Designing an antibody Fv against the putative transcriptional regulator YybR

The starting design is an antibody Fv that sits on a largely helical face of YybR, a putative helix-turn-helix transcriptional regulator from Bacteroidota. Every structure and outcome described here comes from a predictive model, and none has been tested in the laboratory. Residues are numbered sequentially along each chain, without an antibody numbering scheme.

The target, which may be one domain of the protein: MKTEGLAAENKICPLEIAVNSISGKWKVPIVWQINEGKKRPSEFLKGIGKVDRRVLNKQLSEMIEDGILTKKSFNELPPRVEYSLTEIGEKLVEILWQLNDWGKLLIPEKE

The starting design: VH: EVQLVESGGGLVQPGGSLRLSCAASEFISSSKYMSWVRQAPGKGLEWVSVIAGESYIKYADSVKGRFTISRDSSKNTLYLQMNSLRAEDTAVYYCARILFQQGLAYWGQGTLVTVSS VL: DIQMTQPPSPLFASVGDRVTITCRASQSVYDDLAWYQQKPGKAPKLLIYKADTLESGVPSRFSGSGSETEFTLTISSLQPDDFATYYCQQYFNHPFTFGQGTKVEIK

Here is the predicted structure of the unmutated complex.
């Protein structure tokens, strides 16, 4: 449902795919948390602040579907799950450092 | 939590070369934002270089063209190749990790480089 | 390059004093400002980042304030362990420049 209209209008647009893959209020913050060493959803919640668990889980699932994250489930009770960056996710982090530098140029200059 | 250990410092003549190493206790993937910072004896801190990934690399003007930062993920090691060394390069060289919006969060103990005839 | 200026060193103080160290940037660095403590023969230690956020494990007597071009590190009640050199650093733009340092010495 969420990708309706994109493929139907155009051929593949890698730039549009890239922008959409990080759209969502929490995706970039989650990626930074994982890059800093956090692995579990409870840790992401502490780092990001108040976010609905359902929204968090949906955005984690979207990033797995996009190949940015991988999920590992441990055979415990209750089950423990950990997230980590894929090779594609590692490259995204490199790009995010550059994007952050570009974003600094968009901040209004003070006089 | 993260431990960084520099090595490779020593005495070298002007015009010489040295390669510094920084071993990390945790895996240094290509996405980790790493830095070299130096401190001349009795002086303040000076940023030298940063690396994140393959193409996000920056140098201080004072070392540009002479120093090369790199990493070897298979050895979990950050490097600083220093060529055409000058007396002004005499310093303790620190390896450090930059965290997003937190500056230089983790530091090694440093390695001394002395450039003298 | 963004120049970071700290007042001339040393700063003399006694145990129990409230100590303030200022840092001025030549242009706005917003809140991308860190404070480091360094003791002789040791690596610097991060105290404060984002101008006012205390690093984990740092005693609560340390605090930071300011934004844009003017920043302050405050030690509310100086302890013997706090005699050291303190550096501010901007990490807004490369090169990430440091102030020249302020050495806090016993009066």
């Amino acid at each position: 449902m969420k990708t309706e209209g994109l493929a139907a209008e155009n051929k593949i647009c890698p730039l549009e795919i890239a922008v959409n893959s990080i759209s969502g209020k929490w995706k970039v913050p989650i990626v930074w948390q994982i890059n800093e060493g956090k692995k579990r959803p409870s840790e992401f919640l502490k780092g990001i602040g108040k976010v609905d668990r359902r929204v968090l889980n949906k955005q984690l699932s979207e990033m797995i579907e996009d190949g940015i994250l991988t999920k590992k489930s441990f055979n415990e009770l209750p089950p423990r799950v950990e997230y980590s960056l894929t090779e594609i996710g590692e490259k995204l982090v490199e790009i995010l450092w550059q994007l952050n530098d570009w974003g600094k140029l968009l901040i209004p200059e003070k006089e | 939590e993260v431990q960084l250990v520099e090595s490779g410092g020593g005495l070298v003549q002007p015009g010489g070369s040295l390669r510094l190493s920084c071993a990390a206790s945790e895996f240094i993937s290509s996405s980790k934002y790493m830095s070299w910072v130096r401190q001349a004896p009795g002086k303040g801190l000076e940023w030298v270089s940063v690396i994140a990934g393959e193409s996000y690399i920056k140098y201080a003007d004072s070392v540009k063209g002479r120093f090369t930062i790199s990493r070897d993920s298979s050895k979990n090691t950050l490097y600083l190749q220093m060529n055409s060394l000058r007396a002004e390069d005499t310093a303790v060289y620190y390896c450090a990790r930059i965290l997003f919006q937190q500056g230089l969060a983790y530091w090694g103990q440093g390695t001394l480089v002395t450039v003298s005839s | 390059d963004i120049q970071m200026t700290q007042p001339p060193s040393p700063l003399f103080a006694s145990v129990g004093d409230r100590v303030t160290i200022t840092c001025r940037a030549s242009q706005s660095v917003y809140d991308d400002l860190a404070w480091y403590q360094q003791k002789p023969g040791k690596a610097p230690k991060l105290l404060i980042y984002k101008a006012d956020t205390l690093e984990s494990g740092v005693p609560s007597r340390f605090s930071g304030s300011g934004s844009e071009t003017e920043f302050t590190l405050t030690i509310s009640s100086l302890q013997p362990d706090d005699f050291a050199t303190y550096y501010c650093q901007q990490y807004f733009n490369h090169p990430f420049t440091f102030g020249q340092g302020t050495k806090v010495e016993i009066k």

The heavy chain makes most of the contact. Heavy Tyr33 in CDR-H1, Ala52 and Tyr56 in CDR-H2, and Phe100 in CDR-H3 surround target Trp97. Heavy Tyr56 also lies against target Gln98 and hydrogen-bonds to Asp101, while heavy Phe100 touches target Trp32. Polar heavy-chain residues form hydrogen bonds with target Asn35, Glu90, Glu94 and Gln98. To one side, light Tyr30 and Phe92 both meet target Ile107, and Phe92 also holds target Lys104. Each mutant is compared with the baseline, the best design up to that point.

1. What happens with tyrosine in place of heavy Phe100 and glycine in place of light Phe92? Result: predicted affinity is lower. In the baseline, heavy Phe100 rests against target Trp32 and Trp97, and light Phe92 in CDR-L3 covers target Lys104 and Ile107. The mutant cannot be placed reliably, so its contacts are unknown. Tyrosine adds a hydroxyl beside the target's rings and glycine removes a side chain altogether, so either could be responsible. The baseline stays.

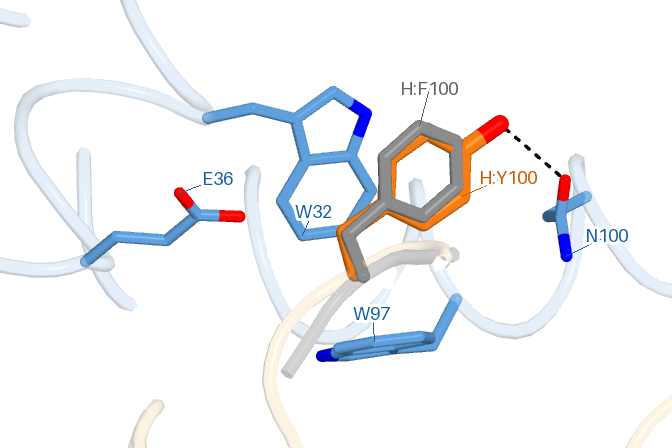
Tyrosine in place of heavy Phe100 near target Trp32, Glu36, Trp97 and Asn100, with the old side chain gray, the new one orange and the target's residues blue. In every panel, a dashed line is a polar contact in that particular model; the text follows the consensus of the predictions, so the two can differ.

2. What about lysine in place of both heavy Ala52 and heavy Tyr56, with glutamine in place of heavy Phe100? Result: the mutant scores far below the baseline. All three original residues touch target Trp97, and the model finds no dependable pose once they are replaced. Flexible, polar side chains are plausibly poor partners for a broad indole ring, even with acidic target residues nearby, but the loss cannot be assigned to any one change. None is kept.

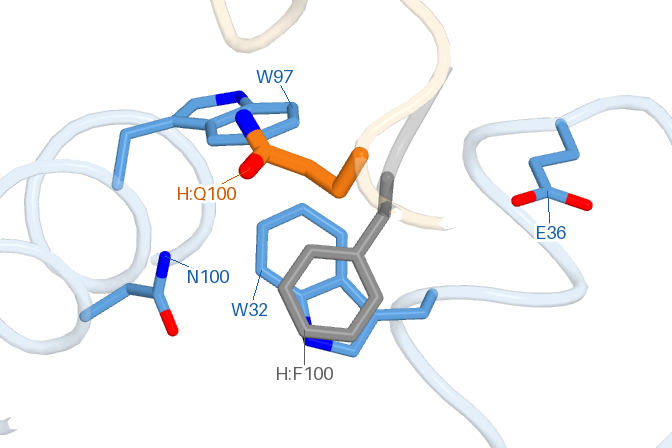
Glutamine in place of heavy Phe100, laid onto the baseline's pose, with target Trp32, Glu36, Trp97 and Asn100.

3. How does the design respond to tryptophan in place of heavy Tyr56, serine in place of heavy Phe100 and lysine in place of light Tyr91? Result: computed binding goes down sharply. Again the pose is too uncertain to read. The mutant gives up the tyrosine that bonds to target Asp101 and the ring that meets target Trp32 and Trp97, and it puts a positive charge where light Tyr91 grazes target Lys104. These first three mutants all replace heavy Phe100, which suggests that its ring matters, although none changes it alone. The baseline is unchanged.

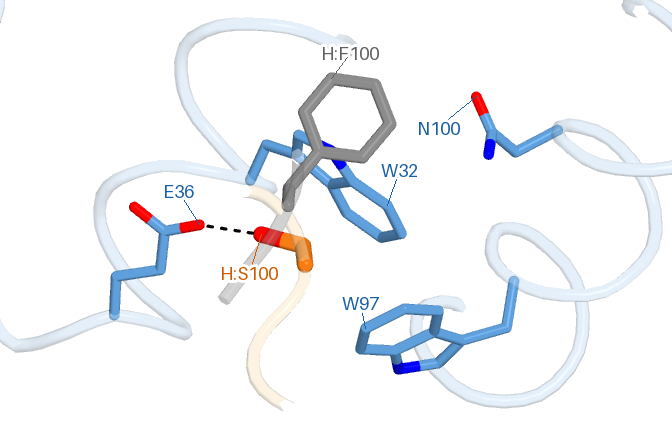
Serine in place of heavy Phe100, shown with target Trp32, Glu36, Trp97 and Asn100.

4. What follows from valine in place of heavy Ala52 and tryptophan in place of light Phe92? Result: predicted affinity is higher. Heavy Val52 keeps the contact with target Trp97 and extends it to Glu94. Light Trp92 retains the backbone hydrogen bond to target Lys104 and the packing against Lys104 and Ile107, now with a broader ring. Elsewhere, heavy Ser31 and Tyr56 gain backbone hydrogen bonds to target Asn35 and Glu94 respectively, while heavy Lys32 loses its bond to Asn35. Both changes add nonpolar surface at existing contacts, which may explain the gain. The pair enters the baseline.

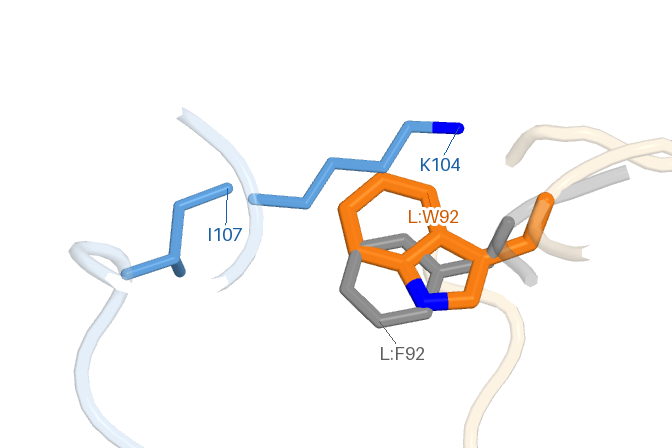
Tryptophan in place of light Phe92, beside target Lys104 and Ile107.

5. What is the effect of threonine in place of heavy Ser55 and valine in place of heavy Ile98? Result: this mutant scores above the baseline. In the current baseline, heavy Ser55 bonds to target Glu94 through both backbone and side chain, and threonine does the same. Neither residue at heavy position 98, in CDR-H3, touches the target consistently. Heavy Tyr56 loses its backbone bond to target Glu94, and light Tyr30 loses contact with target Ile107, so the contacts do not explain the improvement. Both changes are carried forward.

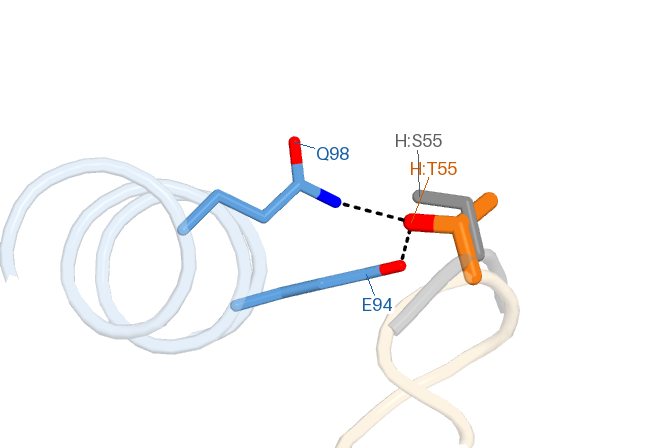
Threonine in place of heavy Ser55, with target Glu94 and Gln98.

6. What does leucine do in place of heavy Tyr56, on its own? Result: the change is predicted to be severely damaging. Tyrosine lies across target Trp97, Gln98 and Asp101 and hydrogen-bonds to the aspartate, whereas leucine only brushes Trp97 and Asp101. Neighbouring heavy Glu54 and Thr55 also lose their bonds to target Glu94. New bonds from heavy Ser30 and Ser31 to target Glu94 and Glu90 do not compensate. Hydrophobicity alone seems insufficient here, where a flat ring with a polar tip may steady the whole of CDR-H2. Tyrosine stays.

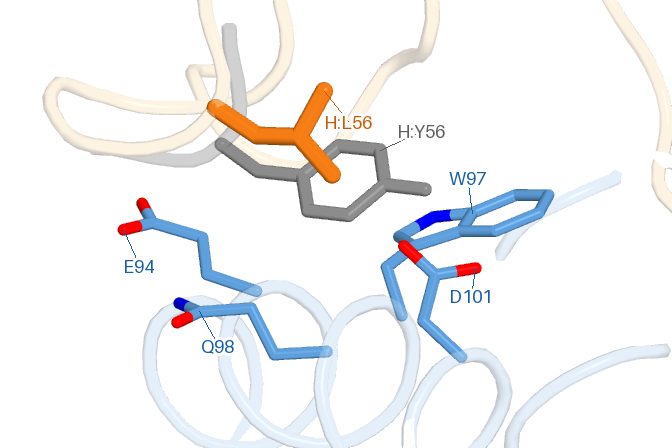
Leucine in place of heavy Tyr56, among target Glu94, Trp97, Gln98 and Asp101.

7. And phenylalanine in place of heavy Tyr33? Result: computed binding goes down. The change removes only a hydroxyl, and either ring sits against target Trp97. Heavy Ser31 even gains hydrogen bonds to target Glu90. Since the tyrosine shows no hydrogen bond to the target in the first place, the contacts leave the loss unexplained. The change is dropped.

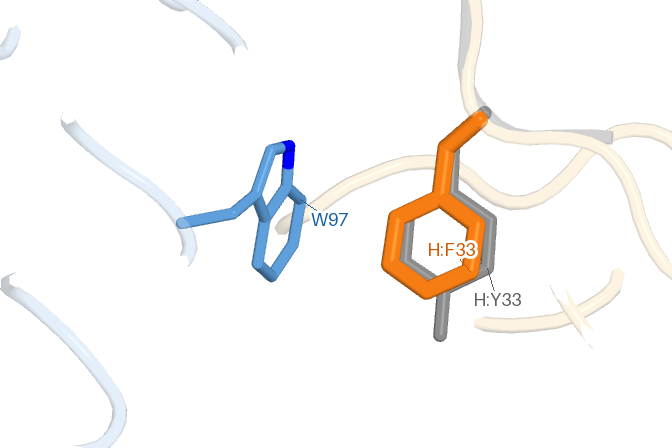
Phenylalanine in place of heavy Tyr33, next to target Trp97.

8. What comes of aspartate in place of heavy Tyr56 and serine in place of light Asn93? Result: the pair is expected to hurt. Heavy Asp56 gives up the tyrosine's packing and brings a negative charge close to target Asp101, trading a hydrogen bond for likely repulsion. Heavy Glu54 loses its backbone bond to target Glu94, and the CDR-H1 contacts rearrange. Light Asn93 only skims target Lys104, and serine makes no lasting contact. The aspartate is the likelier cause, though it is not tested alone. Neither change is adopted.

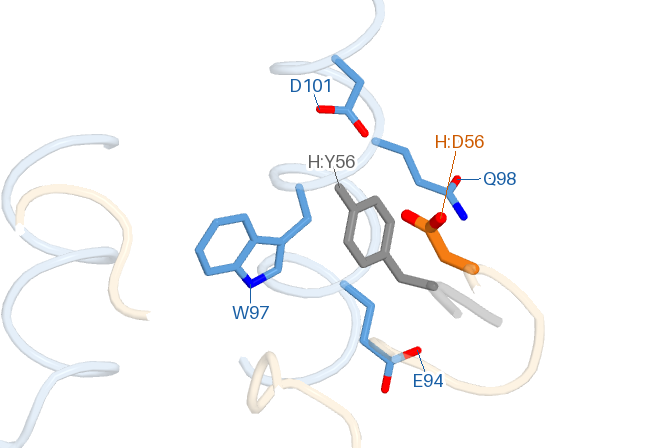
Aspartate in place of heavy Tyr56, with target Glu94, Trp97, Gln98 and Asp101.

9. Where does the design land with tyrosine in place of heavy Thr55 and leucine in place of heavy Tyr56? Result: it scores below the baseline. Heavy Tyr55 forfeits the threonine's bonds to target Glu94 and makes only glancing contact with Gln98. Heavy Leu56 rests against target Trp97 and Gln98 this time but cannot hydrogen-bond to Asp101, and a salt bridge from heavy Lys58 to Asp101 disappears too. The drop is smaller than with leucine alone, yet a tyrosine one position earlier does not appear to stand in for the original. The baseline holds.

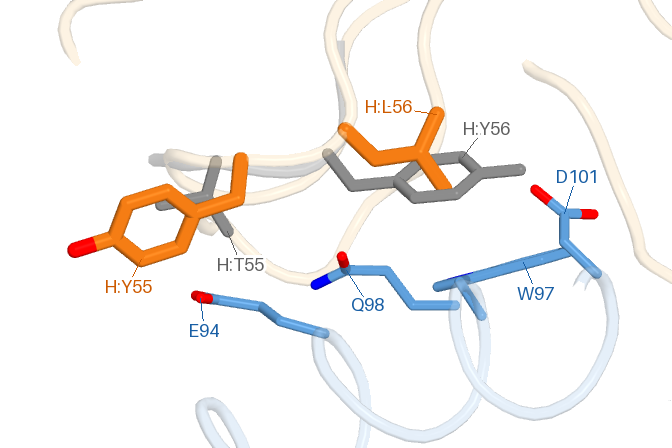
Tyrosine in place of heavy Thr55 and leucine in place of heavy Tyr56, with target Glu94, Trp97, Gln98 and Asp101.

10. What about histidine in place of light Asn93? Result: the change is predicted to be tolerated, with binding about the same. Histidine packs against target Lys104, which the asparagine scarcely reaches. The added contact brings no clear benefit, perhaps because light Trp92 already covers that lysine. The baseline keeps asparagine.

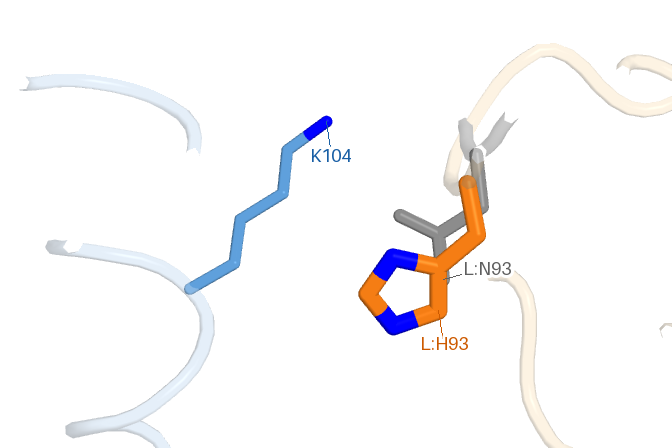
Histidine in place of light Asn93, beside target Lys104.

11. How does a mutant fare with alanine in place of heavy Tyr33, asparagine in place of heavy Val52 and phenylalanine in place of light Trp92? Result: its predicted affinity is lower. Heavy Ala33 and Asn52 both still touch target Trp97, but the valine's contact with target Glu94 is gone. Light Phe92 has the same partners as the tryptophan, with a smaller ring. The mutant removes both changes made in mutant 4, which may account for the loss, and it says little about the alanine itself. It is set aside.

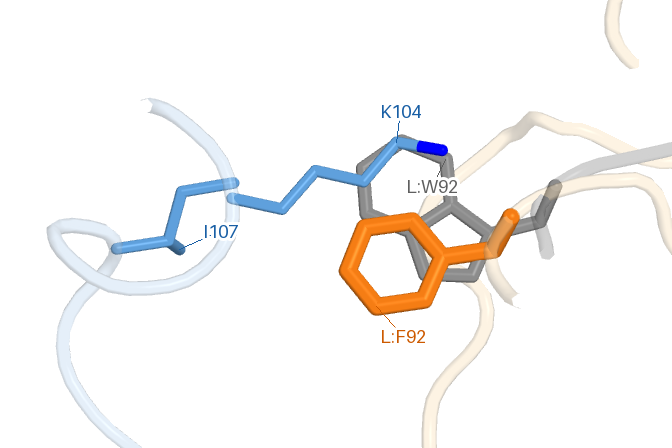
Phenylalanine in place of light Trp92, with target Lys104 and Ile107.

12. What happens with leucine in place of light Trp92 and nothing else? Result: computed binding goes down. The backbone hydrogen bond to target Lys104 survives, since it does not require a particular side chain, but the packing against Lys104 and Ile107 is lost. Light Tyr30 regains contact with target Ile107 without making up the difference. A broad ring probably spans the lysine's aliphatic stem and the isoleucine in a way leucine cannot. Tryptophan remains.

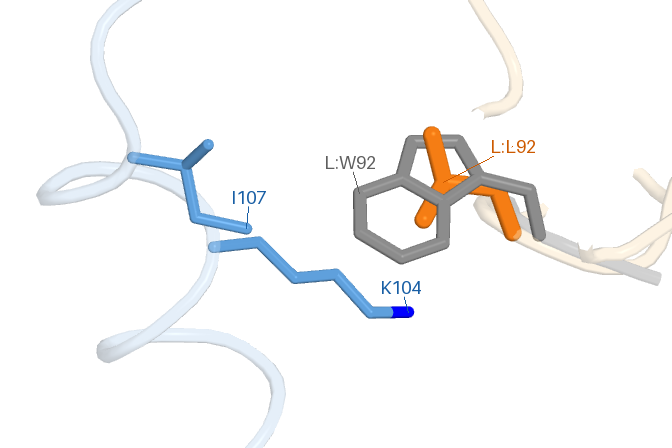
Leucine in place of light Trp92, near target Lys104 and Ile107.

13. What is the effect of leucine in place of heavy Val52? Result: the change is expected to hurt. Leucine touches target Glu94 and Trp97 just as valine does, but the surroundings shift. Heavy Lys32, heavy Lys58 and light Tyr30 lose contacts with target Asn35, Asp101 and Lys110 respectively, while heavy Ser31, Arg97 and Phe100 pick up others. One reading is that the longer side chain nudges the Fv away from its preferred seat. Valine is retained.

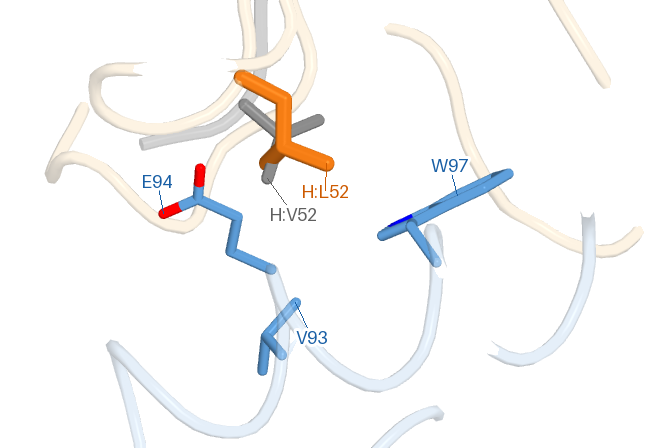
Leucine in place of heavy Val52, with target Val93, Glu94 and Trp97.

14. And leucine in place of heavy Tyr33? Result: the change is predicted to be advantageous. Leucine lies against target Trp97 as tyrosine does, and no other contact changes, so the contacts offer no direct explanation. Taken with the lower score for phenylalanine, this suggests that the position does not need an aromatic ring and that a smaller aliphatic group may fit more comfortably. Leucine joins the baseline.

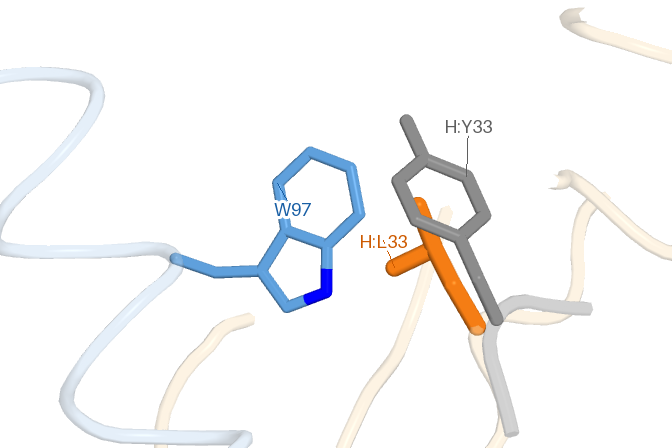
Leucine in place of heavy Tyr33, beside target Trp97.

15. What comes of glutamine in place of heavy Lys32, alanine in place of heavy Leu33 and tryptophan in place of light Phe96? Result: computed binding goes up. Heavy Gln32 stays against target Asn35 and directs its hydrogen bond to that residue's backbone. Heavy Ala33 still touches target Trp97, and light Trp96 just reaches it, where phenylalanine makes no steady contact. Heavy Val98 and Phe100 now meet target Trp97 and Asn100 respectively, although the salt bridge from heavy Lys58 to target Asp101 is lost. The small alanine may let its neighbours close around Trp97, but it also appears in the lower-scoring mutant 11, so credit belongs to the combination. All three changes are kept.

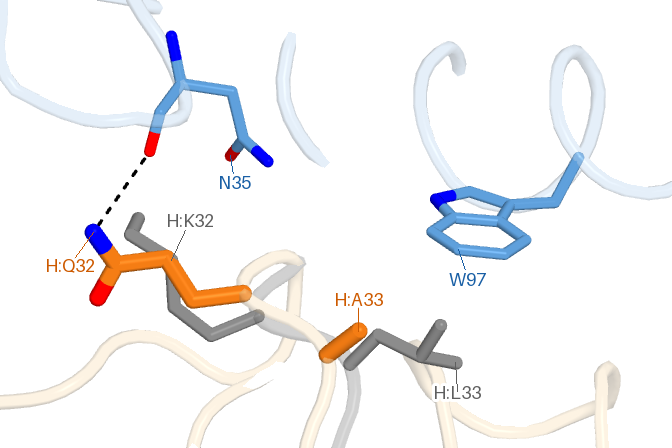
Glutamine in place of heavy Lys32 and alanine in place of heavy Leu33, with target Asn35 and Trp97.

Mutant 15 is the best design overall, with a confidently modelled interface and predicted binding far above that of the start. It carries heavy Gln32, Ala33, Val52, Thr55 and Val98, together with light Trp92 and Trp96.

The final design: VH: EVQLVESGGGLVQPGGSLRLSCAASEFISSSQAMSWVRQAPGKGLEWVSVIVGETYIKYADSVKGRFTISRDSSKNTLYLQMNSLRAEDTAVYYCARVLFQQGLAYWGQGTLVTVSS VL: DIQMTQPPSPLFASVGDRVTITCRASQSVYDDLAWYQQKPGKAPKLLIYKADTLESGVPSRFSGSGSETEFTLTISSLQPDDFATYYCQQYWNHPWTFGQGTKVEIK

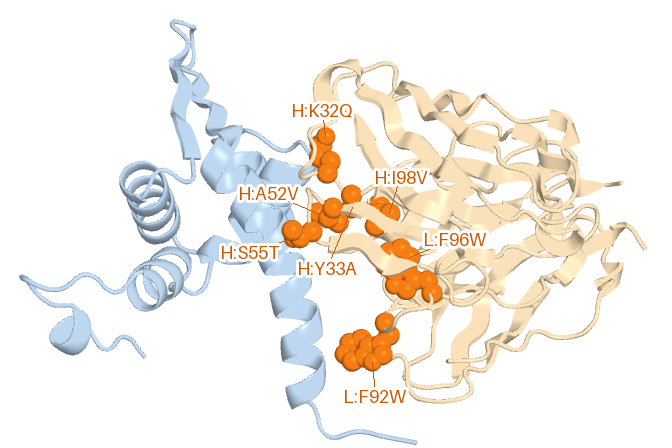
The whole final complex, with the target pale blue, the binder pale orange and the side chains that differ from the start as orange spheres.

What does this target want from a binder? The predictions favor enclosing target Trp97 with a mix of rings and compact nonpolar side chains. The rings are heavy Tyr56, which also hydrogen-bonds to target Asp101, and heavy Phe100, which also meets target Trp32, though the evidence for Phe100 comes only from combined changes. The compact residues are valine at heavy 52 and 98, and leucine or, in the final combination, alanine at heavy 33.

Around this core, the models favor a small hydroxyl-bearing residue at heavy 55 to bond with target Glu94, and they retain polar residues at heavy 31 and 32 against target Asn35. Target Lys104 and Ile107 are best served by a broad aromatic at light 92, while light Tyr30 and a salt bridge from light Glu68 hold target Lys110 at the edge.

The predictions argue against replacing heavy Tyr56, whether with leucine or with an acid that faces target Asp101, and against phenylalanine at heavy 33 or leucine at heavy 52 or light 92. Polar substitutes for heavy Phe100 and lysines beside target Trp97 appear only in lower-scoring mutants, so they too are best avoided.